# Mutating an antibody against a Bacillus transcriptional regulator

The starting design is an antibody Fv that sits across a helical surface and an adjoining loop of its target, the anaerobic benzoate catabolism transcriptional regulator from Bacillus. Every structure and binding effect here is computed, not measured.

Target sequence: MASKEFGLYIKILREEKGFHSQRALSSKIGVSNATIARIERGETSASYETLCKMADVFSIDYRDLVDKQDSFEEPKEMTLHEKLKMLNEGQLRKINQLLDELLKGK

Starting design: VH: EVQLLESGGGLVQPGGSLRLSCAASGFTIEYAEMSWVRQAPGKGLEWVSSISLGDGDTYYADSVKGRFTISRDNSKNTLYLQMNSLRAEDTAVYYCARMWSLSVSPPGDILVWGQGTTVTVSS VL: QAVLTQPASLSASPGASASLTCTLRSGISVGSRRIYWYQQKPGSPPQYLLRYKSDSSKQQGSGVPSRFSGSKDASANAGILLISGLQSEDEADYYCMIRRRKRNVFGGGTKLTVL

Folding the sequences together gives this model.
């Protein structure tokens, strides 16, 4: 899941490493400027390959960037819909019976 | 180098109010996620509130929501906790903590704690 | 049910190993979560030890000895702090934490006694 916090981190790190525009970084590592822009806005996660390329030009360990991205991105919890898809027929009947009880008196 | 110094604790009656401060040095508070974590006497750590880096979105434990307000003043590099409608169960040592920071290279993911300030809510 | 459950106490001998568990509530999987660990000695604030998500996504705290390590037991839905080569100064309270829904959720803590 993409993170605005990671995007801000990348922006600050890019500037600290002397890449004063998104295009300066994107040109150096061979990705589109739009890719850097979306990462910095928190609209998309950086791919493993992109993180490795960034780490290389920043002269830092790529595992630090992977760890940083993971720190800001929480795992998705299953939605009700996703949970229901995991149930067998007997379990679904039990859930439906519970829903019938909760809806009494509505 | 990185230091967090809490102040503003004290003795207060139930229903009273108190404002805690946490002065930060060695980093820029705006670029850090900051938290208040408390510990009642003889008890474990309880997260109280956080303020996110950048936009300053705020988050609260259910036990304090509606009574406590976290805020920061970036020009003073200081975190605050306004505590209203205090209860006996709010009695604790209150720690200021930096959970995350953007300003360090290599990335400064080291969580830093203050020394704490004691709040006692008693008749 | 608590989000994170830790045993209240654990004892181990000097030189041995201690395995401290942090069990997540049913419905919250340990698999993709980062587990943070803190040490607290009496009269002192907590100190960060390490965090662990996987062998490729982990970090040791500054100055924390390598005999402290993190892992997971997926079958028990638990994070694990392993302390090998126990020393008397390892006697402390140990807390786990996860970030969940923008909240920082602590376990109840384990008091480790080294006898």

Numbering runs sequentially along each chain, without a standard antibody scheme. Heavy-chain L53, W100 and L102 cover a patch that includes target L8, Y9 and F72, while heavy-chain D109 pairs with target K68. The light chain brings arginines and lysines to the target's acidic E5, D67, D70, E74 and E77. This design is the current lead until a mutant outranks it.

## 1. Light-chain S32->F

Suppose S32->F is introduced into CDR-L1: what happens to binding? It is predicted to weaken, so the serine stays.

The small serine rests against P75 in the target's loop. Phenylalanine could in principle stack on a proline, but this mutant cannot be placed reliably. The ring may be too large for the space.

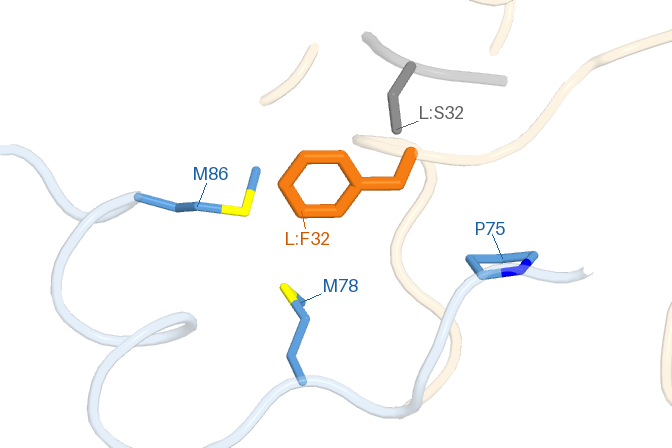
Light-chain S32->F, with the old side chain in gray, the new one in orange, and target P75, M78 and M86 in blue. The close-ups each come from a single predicted structure, whose polar contacts are dashed; a bond that most other predictions lack is treated as absent in the text.

## 2. Light-chain R33->Y

Is the R33->Y mutant predicted to strengthen or weaken binding? Neither: it ranks about the same, and the current lead stands.

This CDR-L1 arginine lies against target P75 and forms a salt bridge with E77. Tyrosine keeps the packing and hydrogen-bonds to E77 instead, while light-chain S57 gains a hydrogen bond to target D67. A positive charge seems optional here.

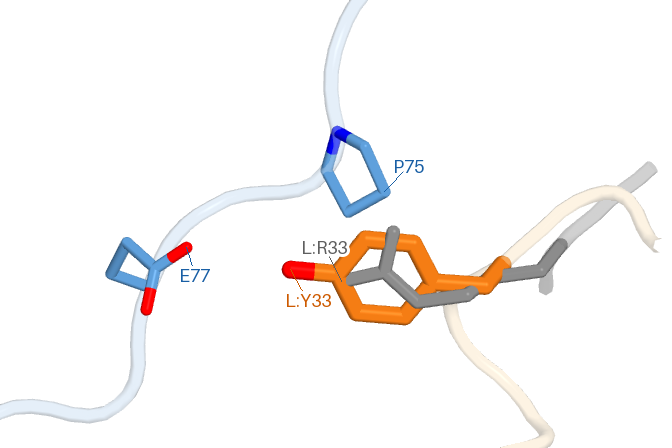
Light-chain R33->Y beside target P75 and E77.

## 3. Light-chain R33->M + R34->H + Y36->N

How does R33->M + R34->H + Y36->N affect binding? The prediction is unfavourable, and the set is dropped.

In the current lead, light-chain R33 pairs with target E77, R34 lies on target D70 and S71 and hydrogen-bonds to the D70 backbone, and Y36 grazes S71. The mutant's position is uncertain. Removing two positive charges beside an acidic surface may hurt, but no single mutation can be blamed.

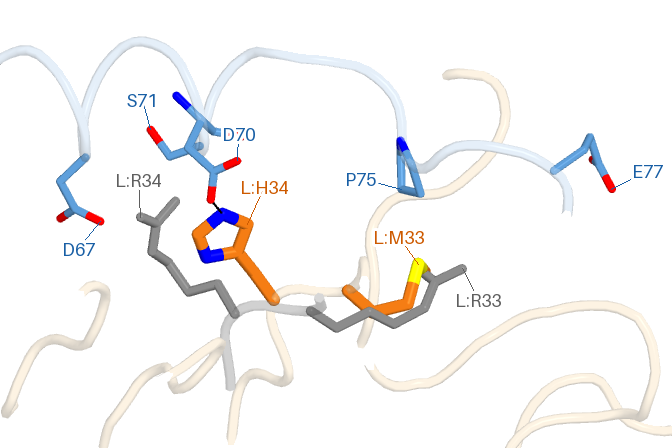
Light-chain R33->M + R34->H near target D67, D70, S71, P75 and E77.

## 4. Heavy-chain L102->P

What would happen if CDR-H3 carried L102->P? Binding would be expected to weaken, so leucine remains.

The leucine makes hydrophobic contact with L8 and Y9 on a target helix. With proline, no dependable arrangement emerges. Its shorter reach and restricted backbone could both disturb that fit.

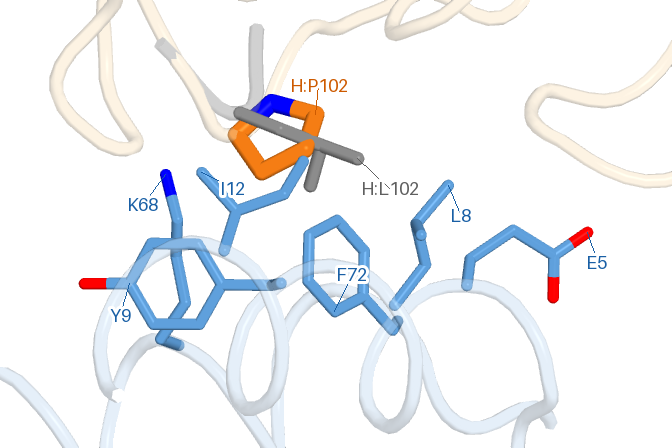
Heavy-chain L102->P with target residues including L8, Y9 and I12.

## 5. Heavy-chain S103->E + V104->I + light-chain R33->Y

Does heavy-chain S103->E + V104->I + light-chain R33->Y strengthen or weaken binding? It is predicted to strengthen it, and all three mutations enter the current lead.

Neither heavy-chain residue had a lasting target contact before. Now I104 reaches target L13 and E16, and E103 brushes target Y9 and K68. Light-chain Y33 stays on target P75 without the old salt bridge. Elsewhere, light-chain R34 gains packing on target D67 but loses its bond to the D70 backbone, and light-chain R99 stops packing against target E74.

Since R33->Y alone changes little, the heavy-chain pair probably contributes. Isoleucine's extra carbon may help cover the helix, though that mutation is never tested alone.

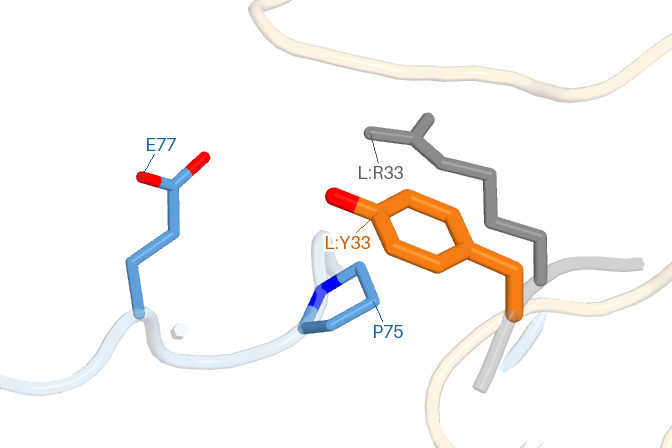
Light-chain R33->Y with target P75 and E77.

## 6. Heavy-chain L102->W

What is the effect of L102->W? It is strongly unfavourable for predicted binding, and the mutant is discarded.

In the current lead, this leucine nestles among target L8, Y9 and I12. Tryptophan is also hydrophobic, yet its placement is unresolved. A plausible reading is that the site cannot accommodate a broad, rigid double ring.

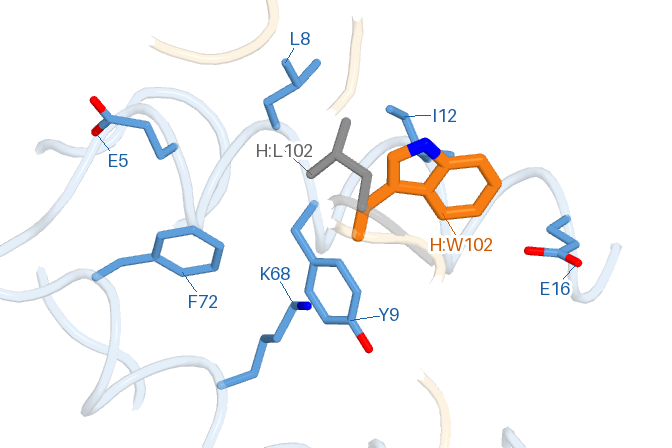
Heavy-chain L102->W amid target residues including L8, Y9, I12 and F72.

## 7. Heavy-chain D109->N + light-chain R99->L + K102->R

Suppose heavy-chain D109->N + light-chain R99->L + K102->R go in together: what follows? Predicted binding falls sharply, and none is kept.

Heavy-chain D109 forms a salt bridge with target K68, which neutral asparagine cannot do. Light-chain R99 skims target S71 and F72, while light-chain K102 lies against target E74 and hydrogen-bonds to it through its own backbone. The missing charge pair is a reasonable suspect, but with three mutations and no trustworthy structure, the cause stays open.

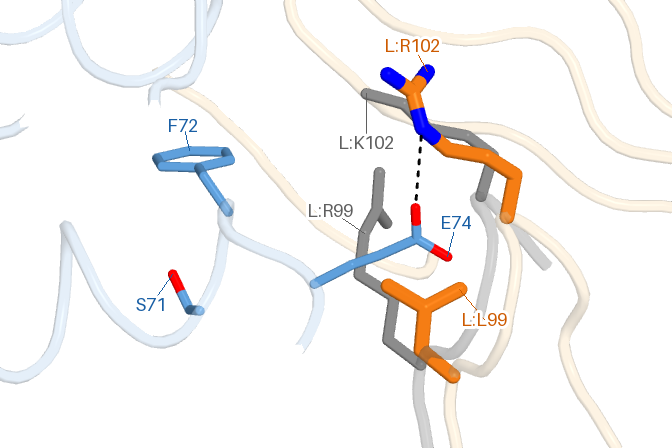
Light-chain R99->L + K102->R near target S71, F72 and E74.

## 8. Light-chain R51->G

Is R51->G expected to tighten or loosen binding? It is expected to loosen it, so arginine stays.

Although it belongs to the framework, this arginine forms a salt bridge with target D67. Glycine has no side chain to span the gap. Light-chain R34 also loses contacts with target D67 and D70, suggesting that R51 helps position its neighbour as well.

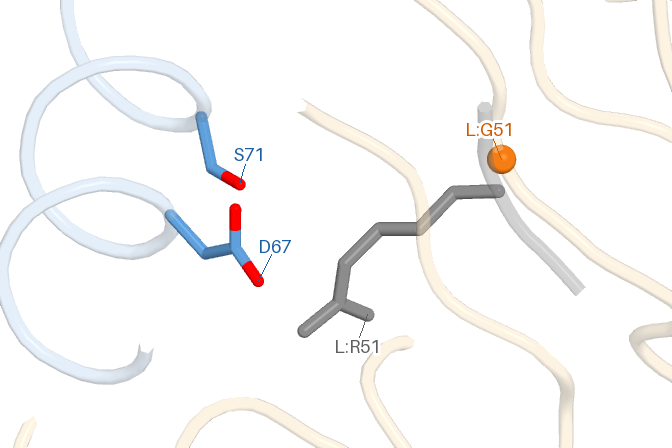
Light-chain R51->G beside target D67 and S71.

## 9. Heavy-chain W100->Q

How does binding respond to W100->Q? The predicted effect is neutral, and the current lead is unchanged.

This CDR-H3 tryptophan covers target S71 and F72, whereas glutamine keeps only F72. Light-chain R34 also loses its packing on target D67 and a hydrogen bond to S71. These losses appear to cost little, which suggests that the position does not need an aromatic ring.

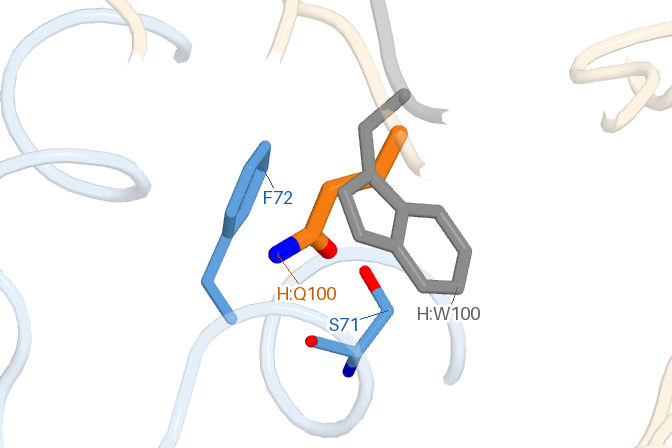
Heavy-chain W100->Q next to target S71 and F72.

## 10. Heavy-chain L53->N + S101->R + L102->M

What if the binder takes on L53->N + S101->R + L102->M? Binding is predicted to become much weaker, and the set is rejected.

Heavy-chain L53, in CDR-H2, rests on target E5 and F72. The heavy-chain S101 backbone hydrogen-bonds to target K68, and L102 meets target L8, Y9 and I12. The mutant has no convincing modelled fit. Asparagine may weaken the hydrophobic packing, arginine may repel K68, and methionine may fit less neatly, but their effects cannot be separated.

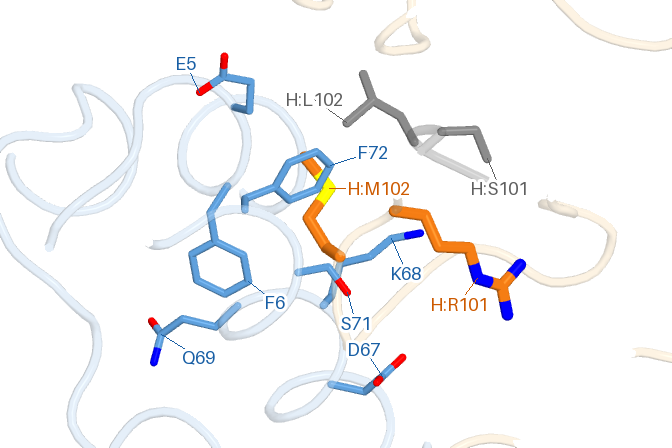
Heavy-chain S101->R + L102->M, laid onto the earlier design's pose, near target residues including E5, K68 and F72.

## 11. Heavy-chain W100->R

Will W100->R strengthen or weaken binding? It is predicted to strengthen it, and this mutant becomes the current lead.

Arginine lies against target F72 and gives up tryptophan's packing on S71. Light-chain R34 again loses its packing on target D67 and its hydrogen bond to S71. Glutamine produces the same changes, so the contacts do not explain the gain. A positive charge may simply suit this acidic region.

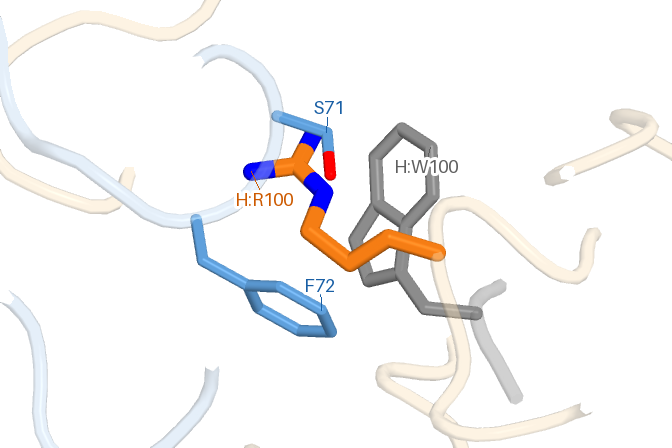
Heavy-chain W100->R beside target S71 and F72.

## 12. Heavy-chain L102->T

What does L102->T do to binding? The computed effect is unfavourable, so leucine is retained.

Leucine now touches target L8, Y9 and F72. Threonine touches Y9 and I12, while heavy-chain Y31 picks up contacts with target L8 and I12. That apparently fails to compensate for a smaller, more polar side chain. Taken with proline and tryptophan, the result suggests that leucine's size and shape both matter.

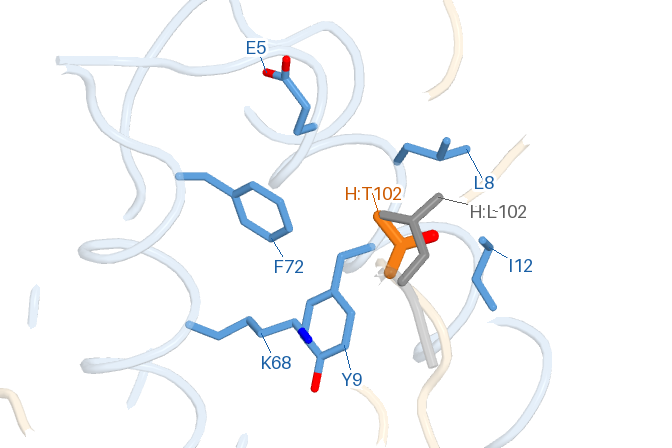
Heavy-chain L102->T among target residues including L8, Y9, I12 and F72.

## 13. Light-chain R34->I

Suppose CDR-L1 receives R34->I: how does binding change? It is predicted to improve, and the mutation joins the current lead.

Arginine at this stage forms a salt bridge with target D67 and rests on D70 and S71. Isoleucine keeps the packing and gives up the bridge, so no new contact accounts for the gain. Perhaps a less flexible side chain covers the surface at lower cost, while light-chain R51 already supplies a partner for D67.

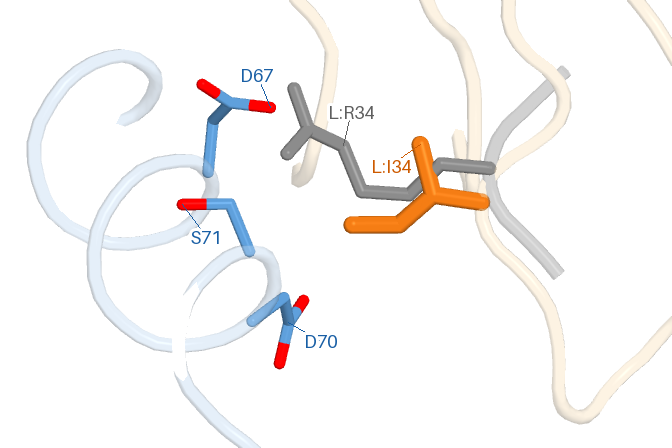
Light-chain R34->I with target D67, D70 and S71.

## 14. Heavy-chain R100->W

Does R100->W, restoring the original tryptophan, strengthen or weaken binding? It is predicted to weaken it greatly, so arginine stays.

In the current lead, this arginine lies on target F72 and also hydrogen-bonds to the backbone of S71 and F72. Tryptophan touches both residues but loses those bonds, and heavy-chain I104 comes away from target I12, L13 and E16. Position 100 may therefore influence how the rest of CDR-H3 sits, at least with light-chain I34 present.

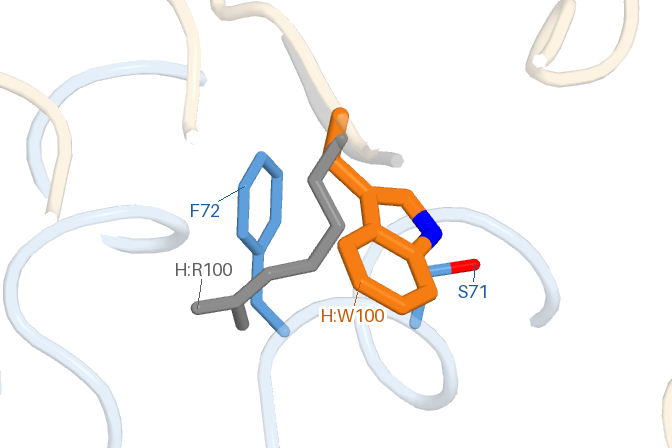
Heavy-chain R100->W against target S71 and F72.

## 15. Heavy-chain R100->F + P107->K + light-chain K58->Y

What is the effect of heavy-chain R100->F + P107->K + light-chain K58->Y? Predicted binding suffers, and the current lead stands.

Phenylalanine cannot make arginine's hydrogen bonds and only grazes target S71 and F72. Heavy-chain P107 brushes target D64, while its lysine replacement finds no lasting partner. In CDR-L2, tyrosine removes a positive charge close to target R63 and lightly touches D67. Any relief from that repulsion may be outweighed by the heavy-chain losses, though none of these mutations is isolated.

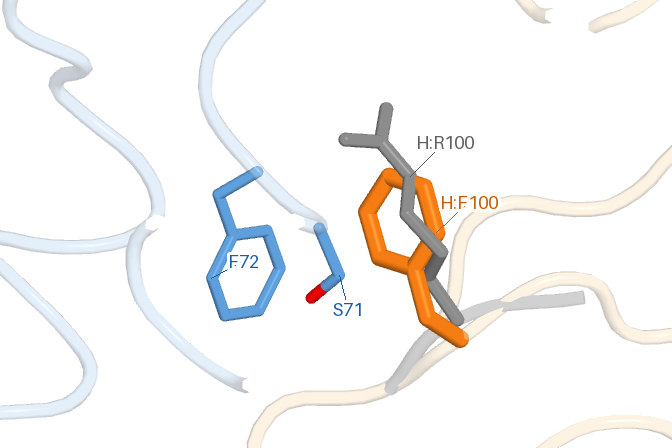
Heavy-chain R100->F near target S71 and F72.

## What this target wants

The best design is mutant 13, which carries heavy-chain W100->R + S103->E + V104->I and light-chain R33->Y + R34->I. It is predicted to bind far better than the start, with moderate confidence in the modelled interface.

Final design: VH: EVQLLESGGGLVQPGGSLRLSCAASGFTIEYAEMSWVRQAPGKGLEWVSSISLGDGDTYYADSVKGRFTISRDNSKNTLYLQMNSLRAEDTAVYYCARMRSLEISPPGDILVWGQGTTVTVSS VL: QAVLTQPASLSASPGASASLTCTLRSGISVGSYIIYWYQQKPGSPPQYLLRYKSDSSKQQGSGVPSRFSGSKDASANAGILLISGLQSEDEADYYCMIRRRKRNVFGGGTKLTVL

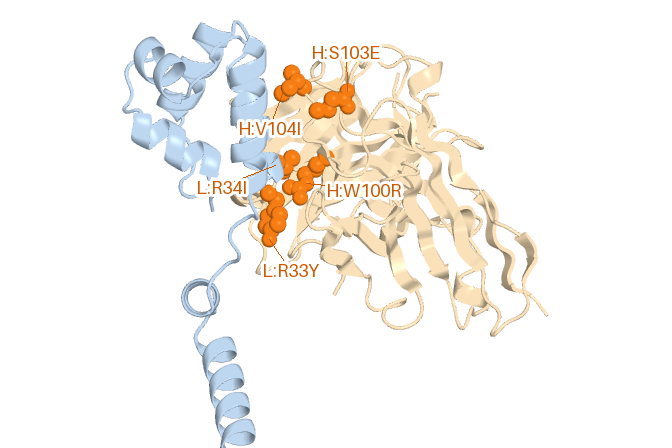
The whole final complex, with the target in pale blue, the binder in pale orange and the side chains that differ from the start as orange spheres.

On the heavy chain, the predictions favour medium-sized hydrophobic side chains: L102 against target L8 and Y9, and I104 along target Y9, I12, L13 and E16, though I104 is tested only in combination. Arginine is preferred at heavy-chain position 100, where it both covers target F72 and bonds to the target's backbone. Heavy-chain L53, S101 and D109 look worth keeping, but that evidence also comes from combined mutations.

On the light chain, the predictions favour positive charges with acidic partners: R51 with target D67, K53 with D70, R99 with E74, and R100 and R101 with E77. Of these, only R51 is tested alone. Charge is not needed everywhere, since light-chain position 33 accepts tyrosine and position 34 does better with isoleucine.

The predictions argue against a bulky ring at light-chain position 32, stripping the side chain from light-chain R51, returning an aromatic ring to heavy-chain position 100, and replacing heavy-chain L102 with something much larger, more constrained or more polar.